# Substitutions in an antibody Fv against 4-oxalocrotonate tautomerase

The starting design was an antibody Fv modelled against a largely helical surface of bacterial 4-oxalocrotonate tautomerase.

Starting design: VH: QVQLQESGPGLVKPSETLSLTCTVSGFNIRTSFLHWVRQAPGKGLEWLGVIFFKDNTHYNTPFTSRLTISVDTSKNQFSLKLSSVTAADTAVYYCARDHRTYLLHWGQGTLVTVSS VL: EIVLTQSPDFQSVTPKEKVTITCRASQSIGKNLHWYQQKPDQSPKLLIKHASKLDSGIPSRFSGSGSGTDFTLTINSLEAEDAATYYCQQGYIIPVTFGQGTKLEIK

Target: MPVLNFHLVEGQHEAARIETLLLKASALFAEVLACPIDRVRVFATEHAPQRACIGGKMASQGAPVAPYFSFIVLEGRSQEDRQRLLSGFTDLVVDILGAPRANVRGGIVPVAPSDWSIGGTLASELRQAEIEARRLAATTKTLEK

Co-folded model of the target and the binder:
Amino acid sequence: MPVLNFHLVEGQHEAARIETLLLKASALFAEVLACPIDRVRVFATEHAPQRACIGGKMASQGAPVAPYFSFIVLEGRSQEDRQRLLSGFTDLVVDILGAPRANVRGGIVPVAPSDWSIGGTLASELRQAEIEARRLAATTKTLEK
Amino acid sequence: QVQLQESGPGLVKPSETLSLTCTVSGFNIRTSFLHWVRQAPGKGLEWLGVIFFKDNTHYNTPFTSRLTISVDTSKNQFSLKLSSVTAADTAVYYCARDHRTYLLHWGQGTLVTVSS
Amino acid sequence: EIVLTQSPDFQSVTPKEKVTITCRASQSIGKNLHWYQQKPDQSPKLLIKHASKLDSGIPSRFSGSGSGTDFTLTINSLEAEDAATYYCQQGYIIPVTFGQGTKLEIK
Repeated sequence: MPVLNFHLVEGQHEAARIETLLLKASALFAEVLACPIDRVRVFATEHAPQRACIGGKMASQGAPVAPYFSFIVLEGRSQEDRQRLLSGFTDLVVDILGAPRANVRGGIVPVAPSDWSIGGTLASELRQAEIEARRLAATTKTLEK
Repeated sequence: QVQLQESGPGLVKPSETLSLTCTVSGFNIRTSFLHWVRQAPGKGLEWLGVIFFKDNTHYNTPFTSRLTISVDTSKNQFSLKLSSVTAADTAVYYCARDHRTYLLHWGQGTLVTVSS
Repeated sequence: EIVLTQSPDFQSVTPKEKVTITCRASQSIGKNLHWYQQKPDQSPKLLIKHASKLDSGIPSRFSGSGSGTDFTLTINSLEAEDAATYYCQQGYIIPVTFGQGTKLEIK
């Protein structure tokens, strides 16, 4: 279940650019993970300039523009998919927000399916339930014949 | 094997609505930014608008009152409707899919003539 | 809105010559400037992305440079098949905009 957060500084980016970033990041996330887009959550957290310190300089004192992102994927995703997400989100931040590429940082937080909740149910349990439901549906079709 | 193909009437009468459909394949329409661009004969490229998933649309300023872009995900199609057309709307119309900030995949284009 | 102004509008050129086309943006767009080639009766074809990166399959005689507001497309040793109209494009700021085009013809 993909969740992504962009950490930005208030006043550095136009609202329309942030909106475009969130939409394009949602699209990329769903495409790479081959999941329904309605399962994707993408947030922008805007920090007050007095609450952001970049390279030892406060944003309120003219620190460089340096967006940071982190996202959660369930364990088991290929290295290729993980690299596509990391590079793709970096590209979008550079293209959409105009940030210098060297200043953009991002990371993956892998989570075990047994540590992830969907409506209060573990993702590991939902996967097993889906497999069992498919097995039972196949058995039901056989019995109806 | 990304493909986009425009279709629709080649002739539209003045004051009527121009309606075009772009049929797509080789990518997920629900996760794509899909654009309409036109080109009047002998003229340059003019961007009309973009749609992302159902109704996240942006239209070029001159067209905001006349243009509707929509998507039908079950048919792998997205559409353009341009109302109250005049001869100035005679053009080749292209559908396109972007990547990042550039238009990577283009349809072949379809000529629409606005004439009495 | 970002206005892209190309120069020249038209150029008649001899094969094997070097051709330079410029694109100027009305405000800084970083490296978010892309170049397209359009031959008669065809859709535009991406040549160069992000000011200087050739798209896959594009001949190495094409190159691009620039950043901010001033961008250049260069064709080193023009070939007859390069007779086309060339467009610059930005999608950094909505609305997406194109330059007015530069038509190259072979003498």

All structures and effects on binding described here were computed, not measured. Residues are numbered sequentially along each chain.

Heavy Thr31, Phe33, Phe52 and Asn56 covered a mostly nonpolar patch formed by target Leu23, Lys24, Ala27 and Ile37. In CDR-H3, heavy Asp98 formed a salt bridge with target Lys24. Heavy Arg100 made a backbone hydrogen bond to that lysine and salt bridges with target Asp91 and Asp95, near the like charge of target Arg101. Light Tyr92 lay against target Arg17, Asp95 and Gly98, and light Ile93 against the same arginine.

Each trial was built on the baseline, the best design up to that point, and compared with it.

## Trial 1: heavy F33M/R100K

The heavy F33M/R100K variant's affinity was estimated to be far lower than the baseline's. Heavy Phe33 had rested on target Leu23 and Lys24, while heavy Arg100 had bridged two aspartates. Methionine lacks the flat ring and lysine the broad guanidinium group, so either loss might have mattered. The variant could not be placed reliably.

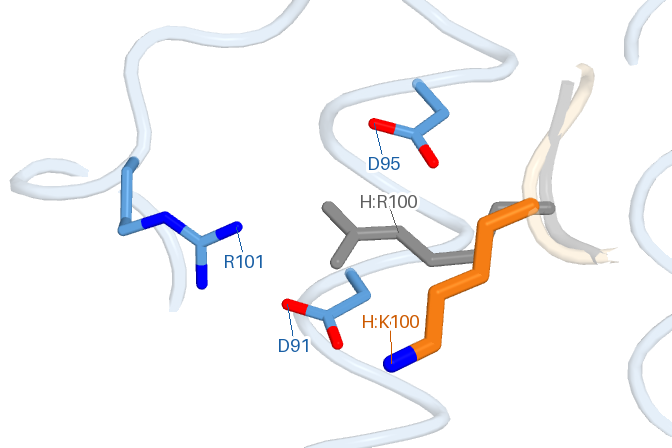
Heavy R100K is laid onto the earlier pose near target Asp91, Asp95 and Arg101, with the old side chain gray, the new one orange and target residues blue. Only one of the repeated predictions is pictured each time, with dashes for its possible hydrogen bonds; some don't hold up in repeat predictions, and the text doesn't count them.

## Trial 2: heavy F53L

For heavy F53L, the predicted result was a large gain in binding. In CDR-H2, phenylalanine had only grazed target Ile37, whereas leucine packed against it. Heavy Thr31 also gained contacts with target Ala30 and Glu31, suggesting that the smaller side chain let the neighboring loops settle closer. This variant became the baseline.

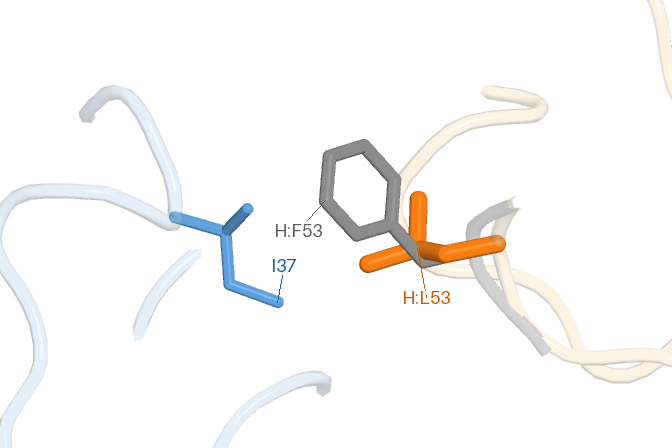
Heavy F53L is shown beside target Ile37.

## Trial 3: heavy R30N/light G30L

As a result of heavy R30N/light G30L, predicted affinity was essentially neither gained nor lost. Heavy position 30 only brushed target Ile37 with either side chain. Light Leu30 reached target Gly98, where glycine had made no lasting contact, and heavy Arg97 paired with target Glu31. However, light Ile93 lost its packing on target Arg17, perhaps offsetting these additions. The baseline was retained.

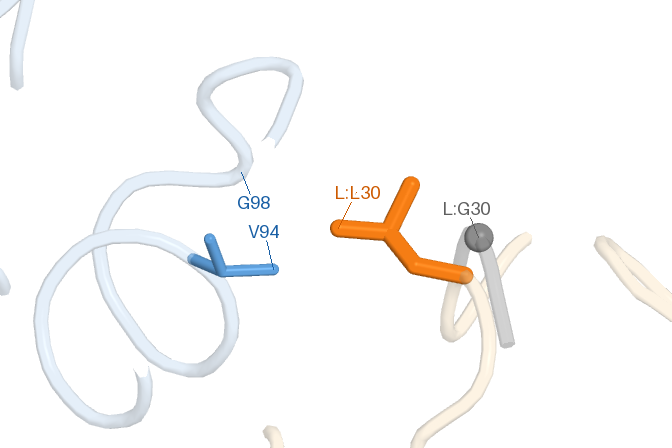
Light G30L is shown with target Val94 and Gly98.

## Trial 4: heavy L53I/R100G

With heavy L53I/R100G, the modelled complex seemed far more loosely bound. No dependable pose emerged. Glycine removed the side chain that had paired with target Asp91 and Asp95, while isoleucine moved the branch point of the residue facing target Ile37. Losing the salt bridges was a plausible cause, but the two effects were not separated.

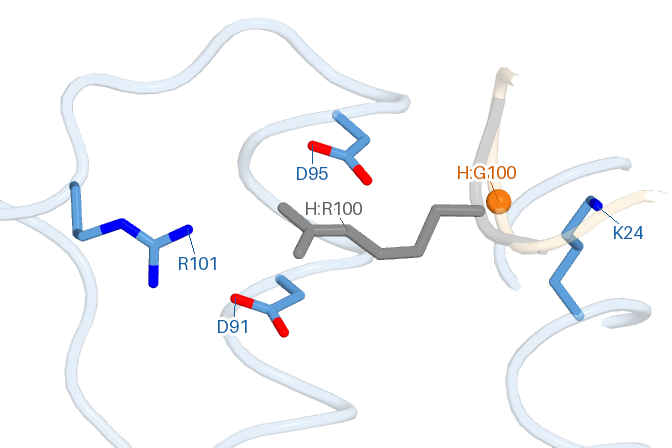
Heavy R100G is overlaid on the earlier pose with target Lys24, Asp91, Asp95 and Arg101.

## Trial 5: heavy F52L/light Y92H

Under heavy F52L/light Y92H, recognition of the target was predicted to deteriorate sharply. Heavy Leu52 still touched target Leu23 but lost the phenylalanine's contacts with Ala27 and Ile37. Light His92 hydrogen-bonded to target Arg17 and the backbone of Asp95, yet no longer packed against Asp95 or Gly98, and the pose shifted. The new hydrogen bonds apparently did not repay the lost packing.

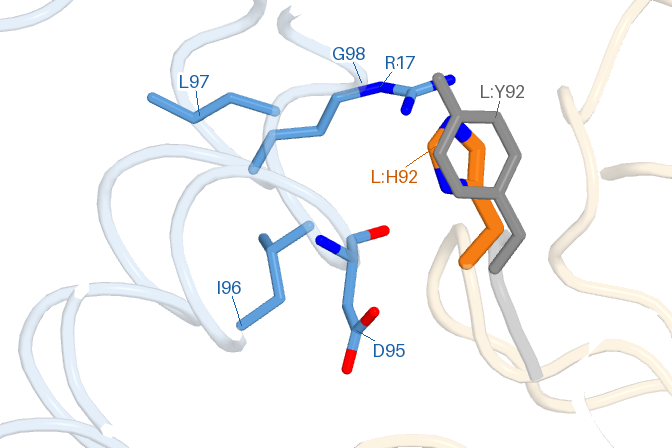
Light Y92H is shown among target Arg17, Asp95, Ile96, Leu97 and Gly98.

## Trial 6: heavy N28D/F52W

The heavy N28D/F52W variant's affinity was estimated to fall far below the baseline's, and its placement was uncertain. Heavy Asn28 had skimmed target Glu31, which might repel an aspartate. Tryptophan may also have been too bulky for the space heavy Phe52 had filled among target Leu23, Ala27 and Ile37.

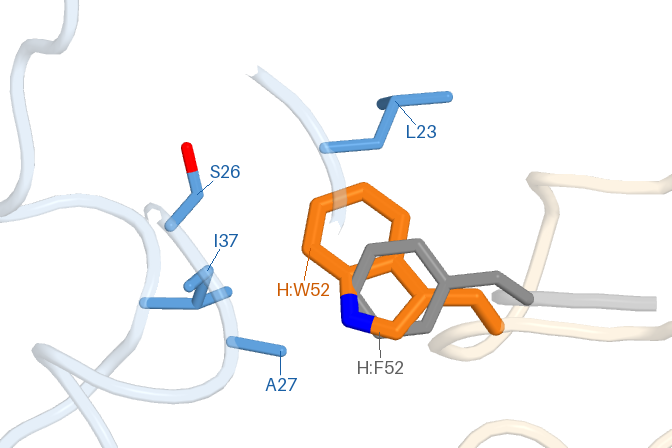
Heavy F52W is shown with target Leu23, Ser26, Ala27 and Ile37.

## Trial 7: heavy R30N/light I93T

Binding was computed for heavy R30N/light I93T, and the result was a loss. Heavy Asn30 remained marginal, and light Thr93 scarcely reached target Arg17, against which isoleucine had packed. Heavy Arg97 gained a salt bridge with target Glu31, but target Asp95 lost both its bridge to heavy Arg100 and its packing with light Tyr92. Light Lys53 also approached the like charge of target Arg101. The cost therefore seemed spread across the interface.

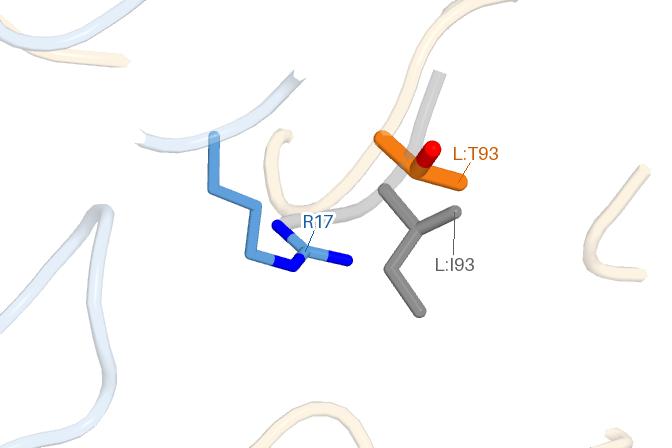
Light I93T is shown beside target Arg17.

## Trial 8: light G30L

As a result of light G30L alone, much predicted affinity was lost. The glycine in CDR-L1 had no consistent target contact, and the leucine variant gave no trustworthy pose. The same leucine had been tolerated alongside heavy R30N, and the contacts did not explain the difference.

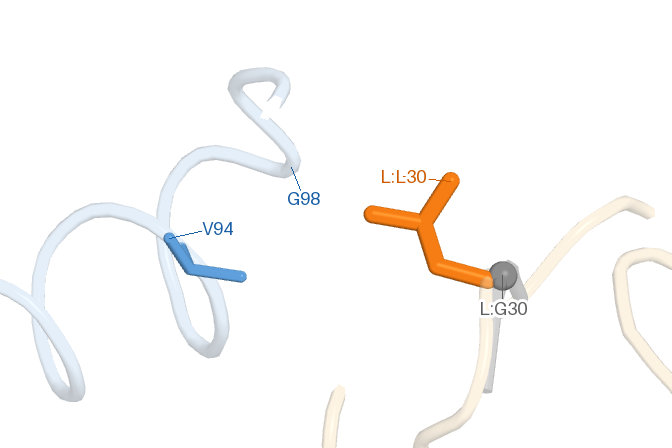
Light G30L is superimposed on the earlier pose near target Val94 and Gly98.

## Trial 9: heavy F33I/R100Q

With heavy F33I/R100Q, the complex seemed much more loosely bound in the model, with no well-defined pose. Glutamine can hydrogen-bond but has no charge to complement target Asp91 and Asp95. Isoleucine offered no aromatic face to target Leu23 and Lys24. Either change could have been responsible.

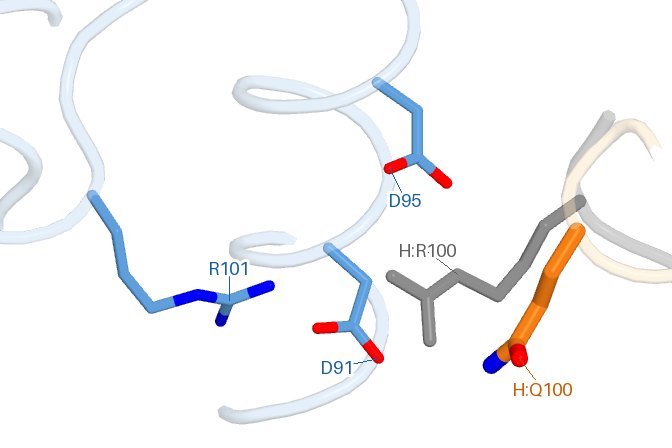
Heavy R100Q is laid onto the earlier pose with target Asp91, Asp95 and Arg101.

## Trial 10: light N32D/Y92L

Given light N32D/Y92L, recognition was expected to deteriorate greatly. The variant could not be positioned with confidence. Light Asn32 had sat at the edge of target Asp95, so aspartate risked charge repulsion, while leucine at light position 92 removed a ring that had lain against target Arg17.

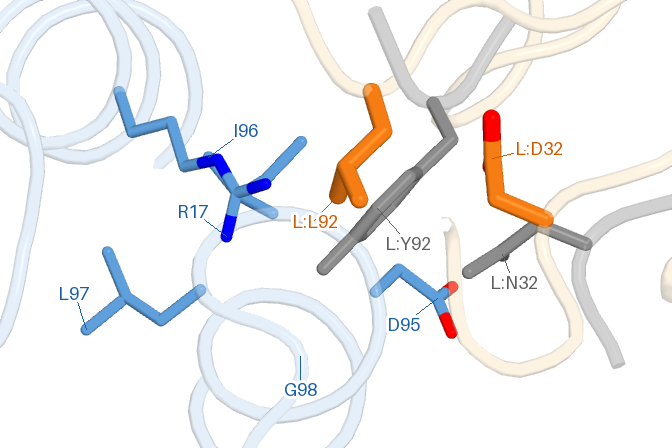
Light N32D/Y92L is shown with target Arg17, Asp95, Ile96, Leu97 and Gly98.

## Trial 11: heavy T101S/light I93S

The heavy T101S/light I93S variant's estimated affinity was far lower than the baseline's, and its pose was unresolved. Heavy Thr101 had made only glancing contact with target Asp95, whereas light Ile93 had leaned on target Arg17. Both serines removed nonpolar bulk, which may have supported the interface or the loops themselves.

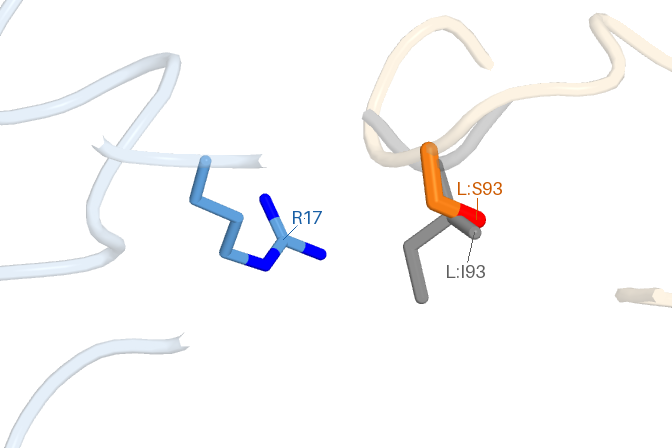
Light I93S is overlaid on the earlier pose beside target Arg17.

## Trial 12: light G30L/I93D

For light G30L/I93D, computed binding showed a gain over the baseline. Light Asp93 replaced nonpolar packing against target Arg17 with a salt bridge, and light Leu30 added contact with target Gly98. Because G30L alone had fared poorly, the aspartate was the likely source of the gain, at least alongside that leucine. Unlike threonine or serine, it offered the arginine an opposite charge. Both substitutions were carried forward.

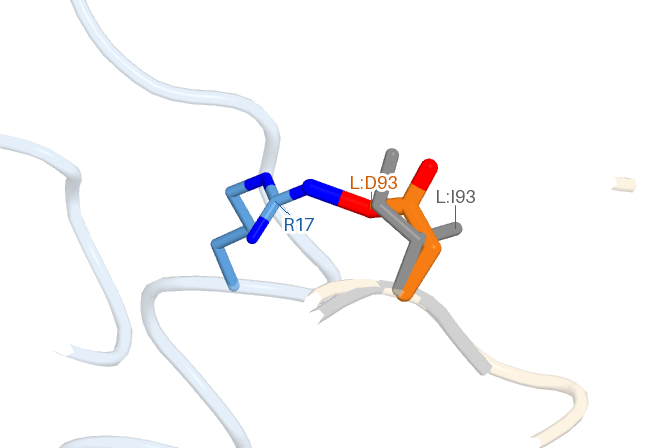
Light I93D is shown beside target Arg17.

## Trial 13: heavy T31E/R100K

Heavy T31E/R100K resulted in a large loss of predicted affinity and left no reliable pose. Heavy Thr31 had fitted against target Ala27, Ala30 and Glu31, where a longer, negative glutamate could be crowded or repelled. Lysine again replaced the arginine bridging target Asp91 and Asp95, so the glutamate's own effect remained unknown.

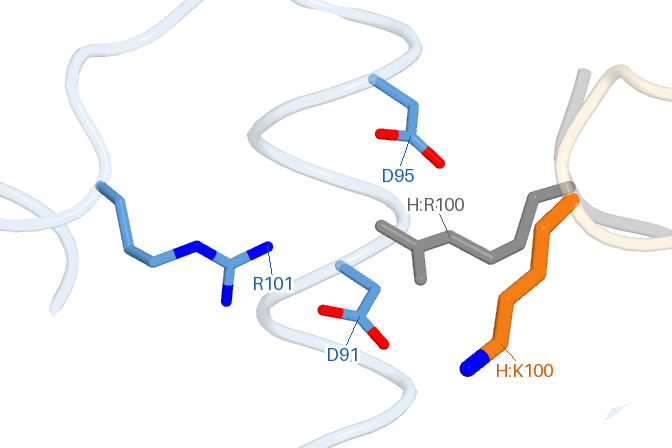
Heavy R100K is superimposed on the earlier pose near target Asp91, Asp95 and Arg101.

## Trial 14: heavy R100K

With heavy R100K alone, the modelled complex seemed far more loosely bound, and its geometry was uncertain. Positive charge was evidently not enough. Arginine's guanidinium group can donate hydrogen bonds in several directions, probably allowing it to hold target Asp91 and Asp95 together in a way the shorter lysine could not. This loss also meant that substitutions previously paired with changes here could not be judged individually.

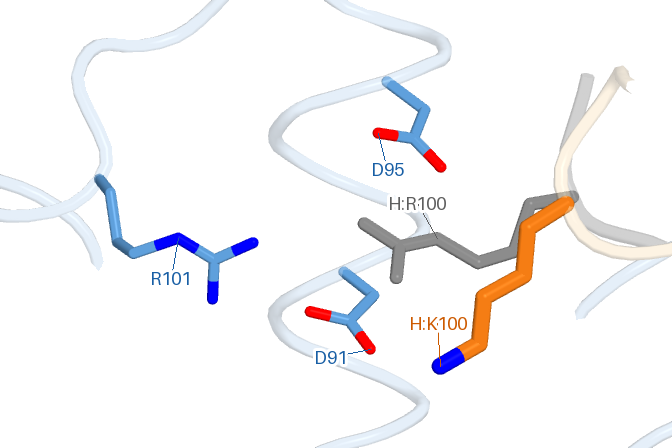
Heavy R100K is laid onto the earlier pose beside target Asp91, Asp95 and Arg101.

## Trial 15: light L30V/Y92W

Under light L30V/Y92W, recognition was predicted to improve. Light Trp92 kept the tyrosine's backbone hydrogen bond and packing with target Arg17, and also covered target Leu97 and Gly98. Light Val30 gave up the leucine's contact with Gly98. The larger ring may have used space freed by valine, although neither substitution was tested alone. Both were kept.

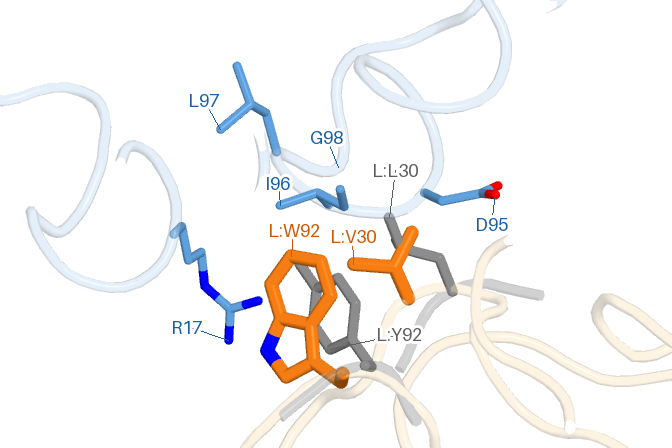
Light L30V/Y92W is shown with target Arg17, Asp95, Ile96, Leu97 and Gly98.

## The final design: heavy F53L and light G30V/Y92W/I93D

The best design combined heavy F53L with light G30V/Y92W/I93D. It was predicted to bind far better than the start, with a confidently modelled interface.

Final design: VH: QVQLQESGPGLVKPSETLSLTCTVSGFNIRTSFLHWVRQAPGKGLEWLGVIFLKDNTHYNTPFTSRLTISVDTSKNQFSLKLSSVTAADTAVYYCARDHRTYLLHWGQGTLVTVSS VL: EIVLTQSPDFQSVTPKEKVTITCRASQSIVKNLHWYQQKPDQSPKLLIKHASKLDSGIPSRFSGSGSGTDFTLTINSLEAEDAATYYCQQGWDIPVTFGQGTKLEIK

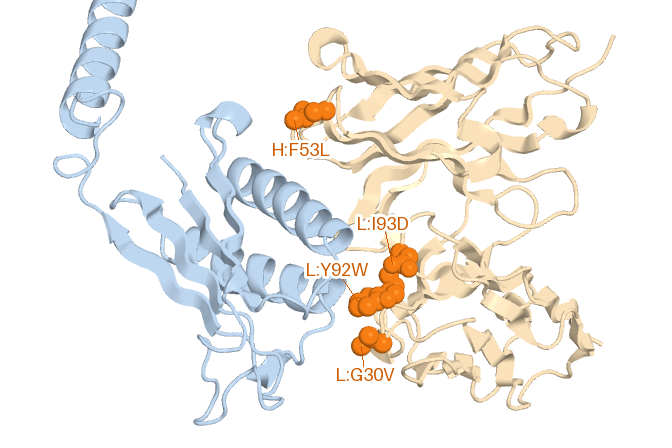
The whole final complex shows the target in pale blue and the binder in pale orange, with side chains that differ from the start as orange spheres.

The predictions favored matched charges, above all arginine at heavy position 100 facing target Asp91 and Asp95. Light Asp93 paired with target Arg17 despite nearby Glu14, while heavy Asp98 and Arg97, neither of which was varied, paired with target Lys24 and Glu31, respectively.

On the nonpolar patch, they favored leucine at heavy position 53 against target Ile37, with heavy Phe52, Phe33 and Thr31 retained over the stretch from target Leu23 to Glu31. At light position 92 they favored a large aromatic ring, best of all tryptophan accompanied by light Val30.

They argued most directly against replacing heavy Arg100, even with lysine. Paired substitutions gave less certain warnings against resizing heavy Phe52, shrinking light residue 92, putting small neutral polar residues at light position 93, and adding acidic side chains beside target Glu31 or Asp95.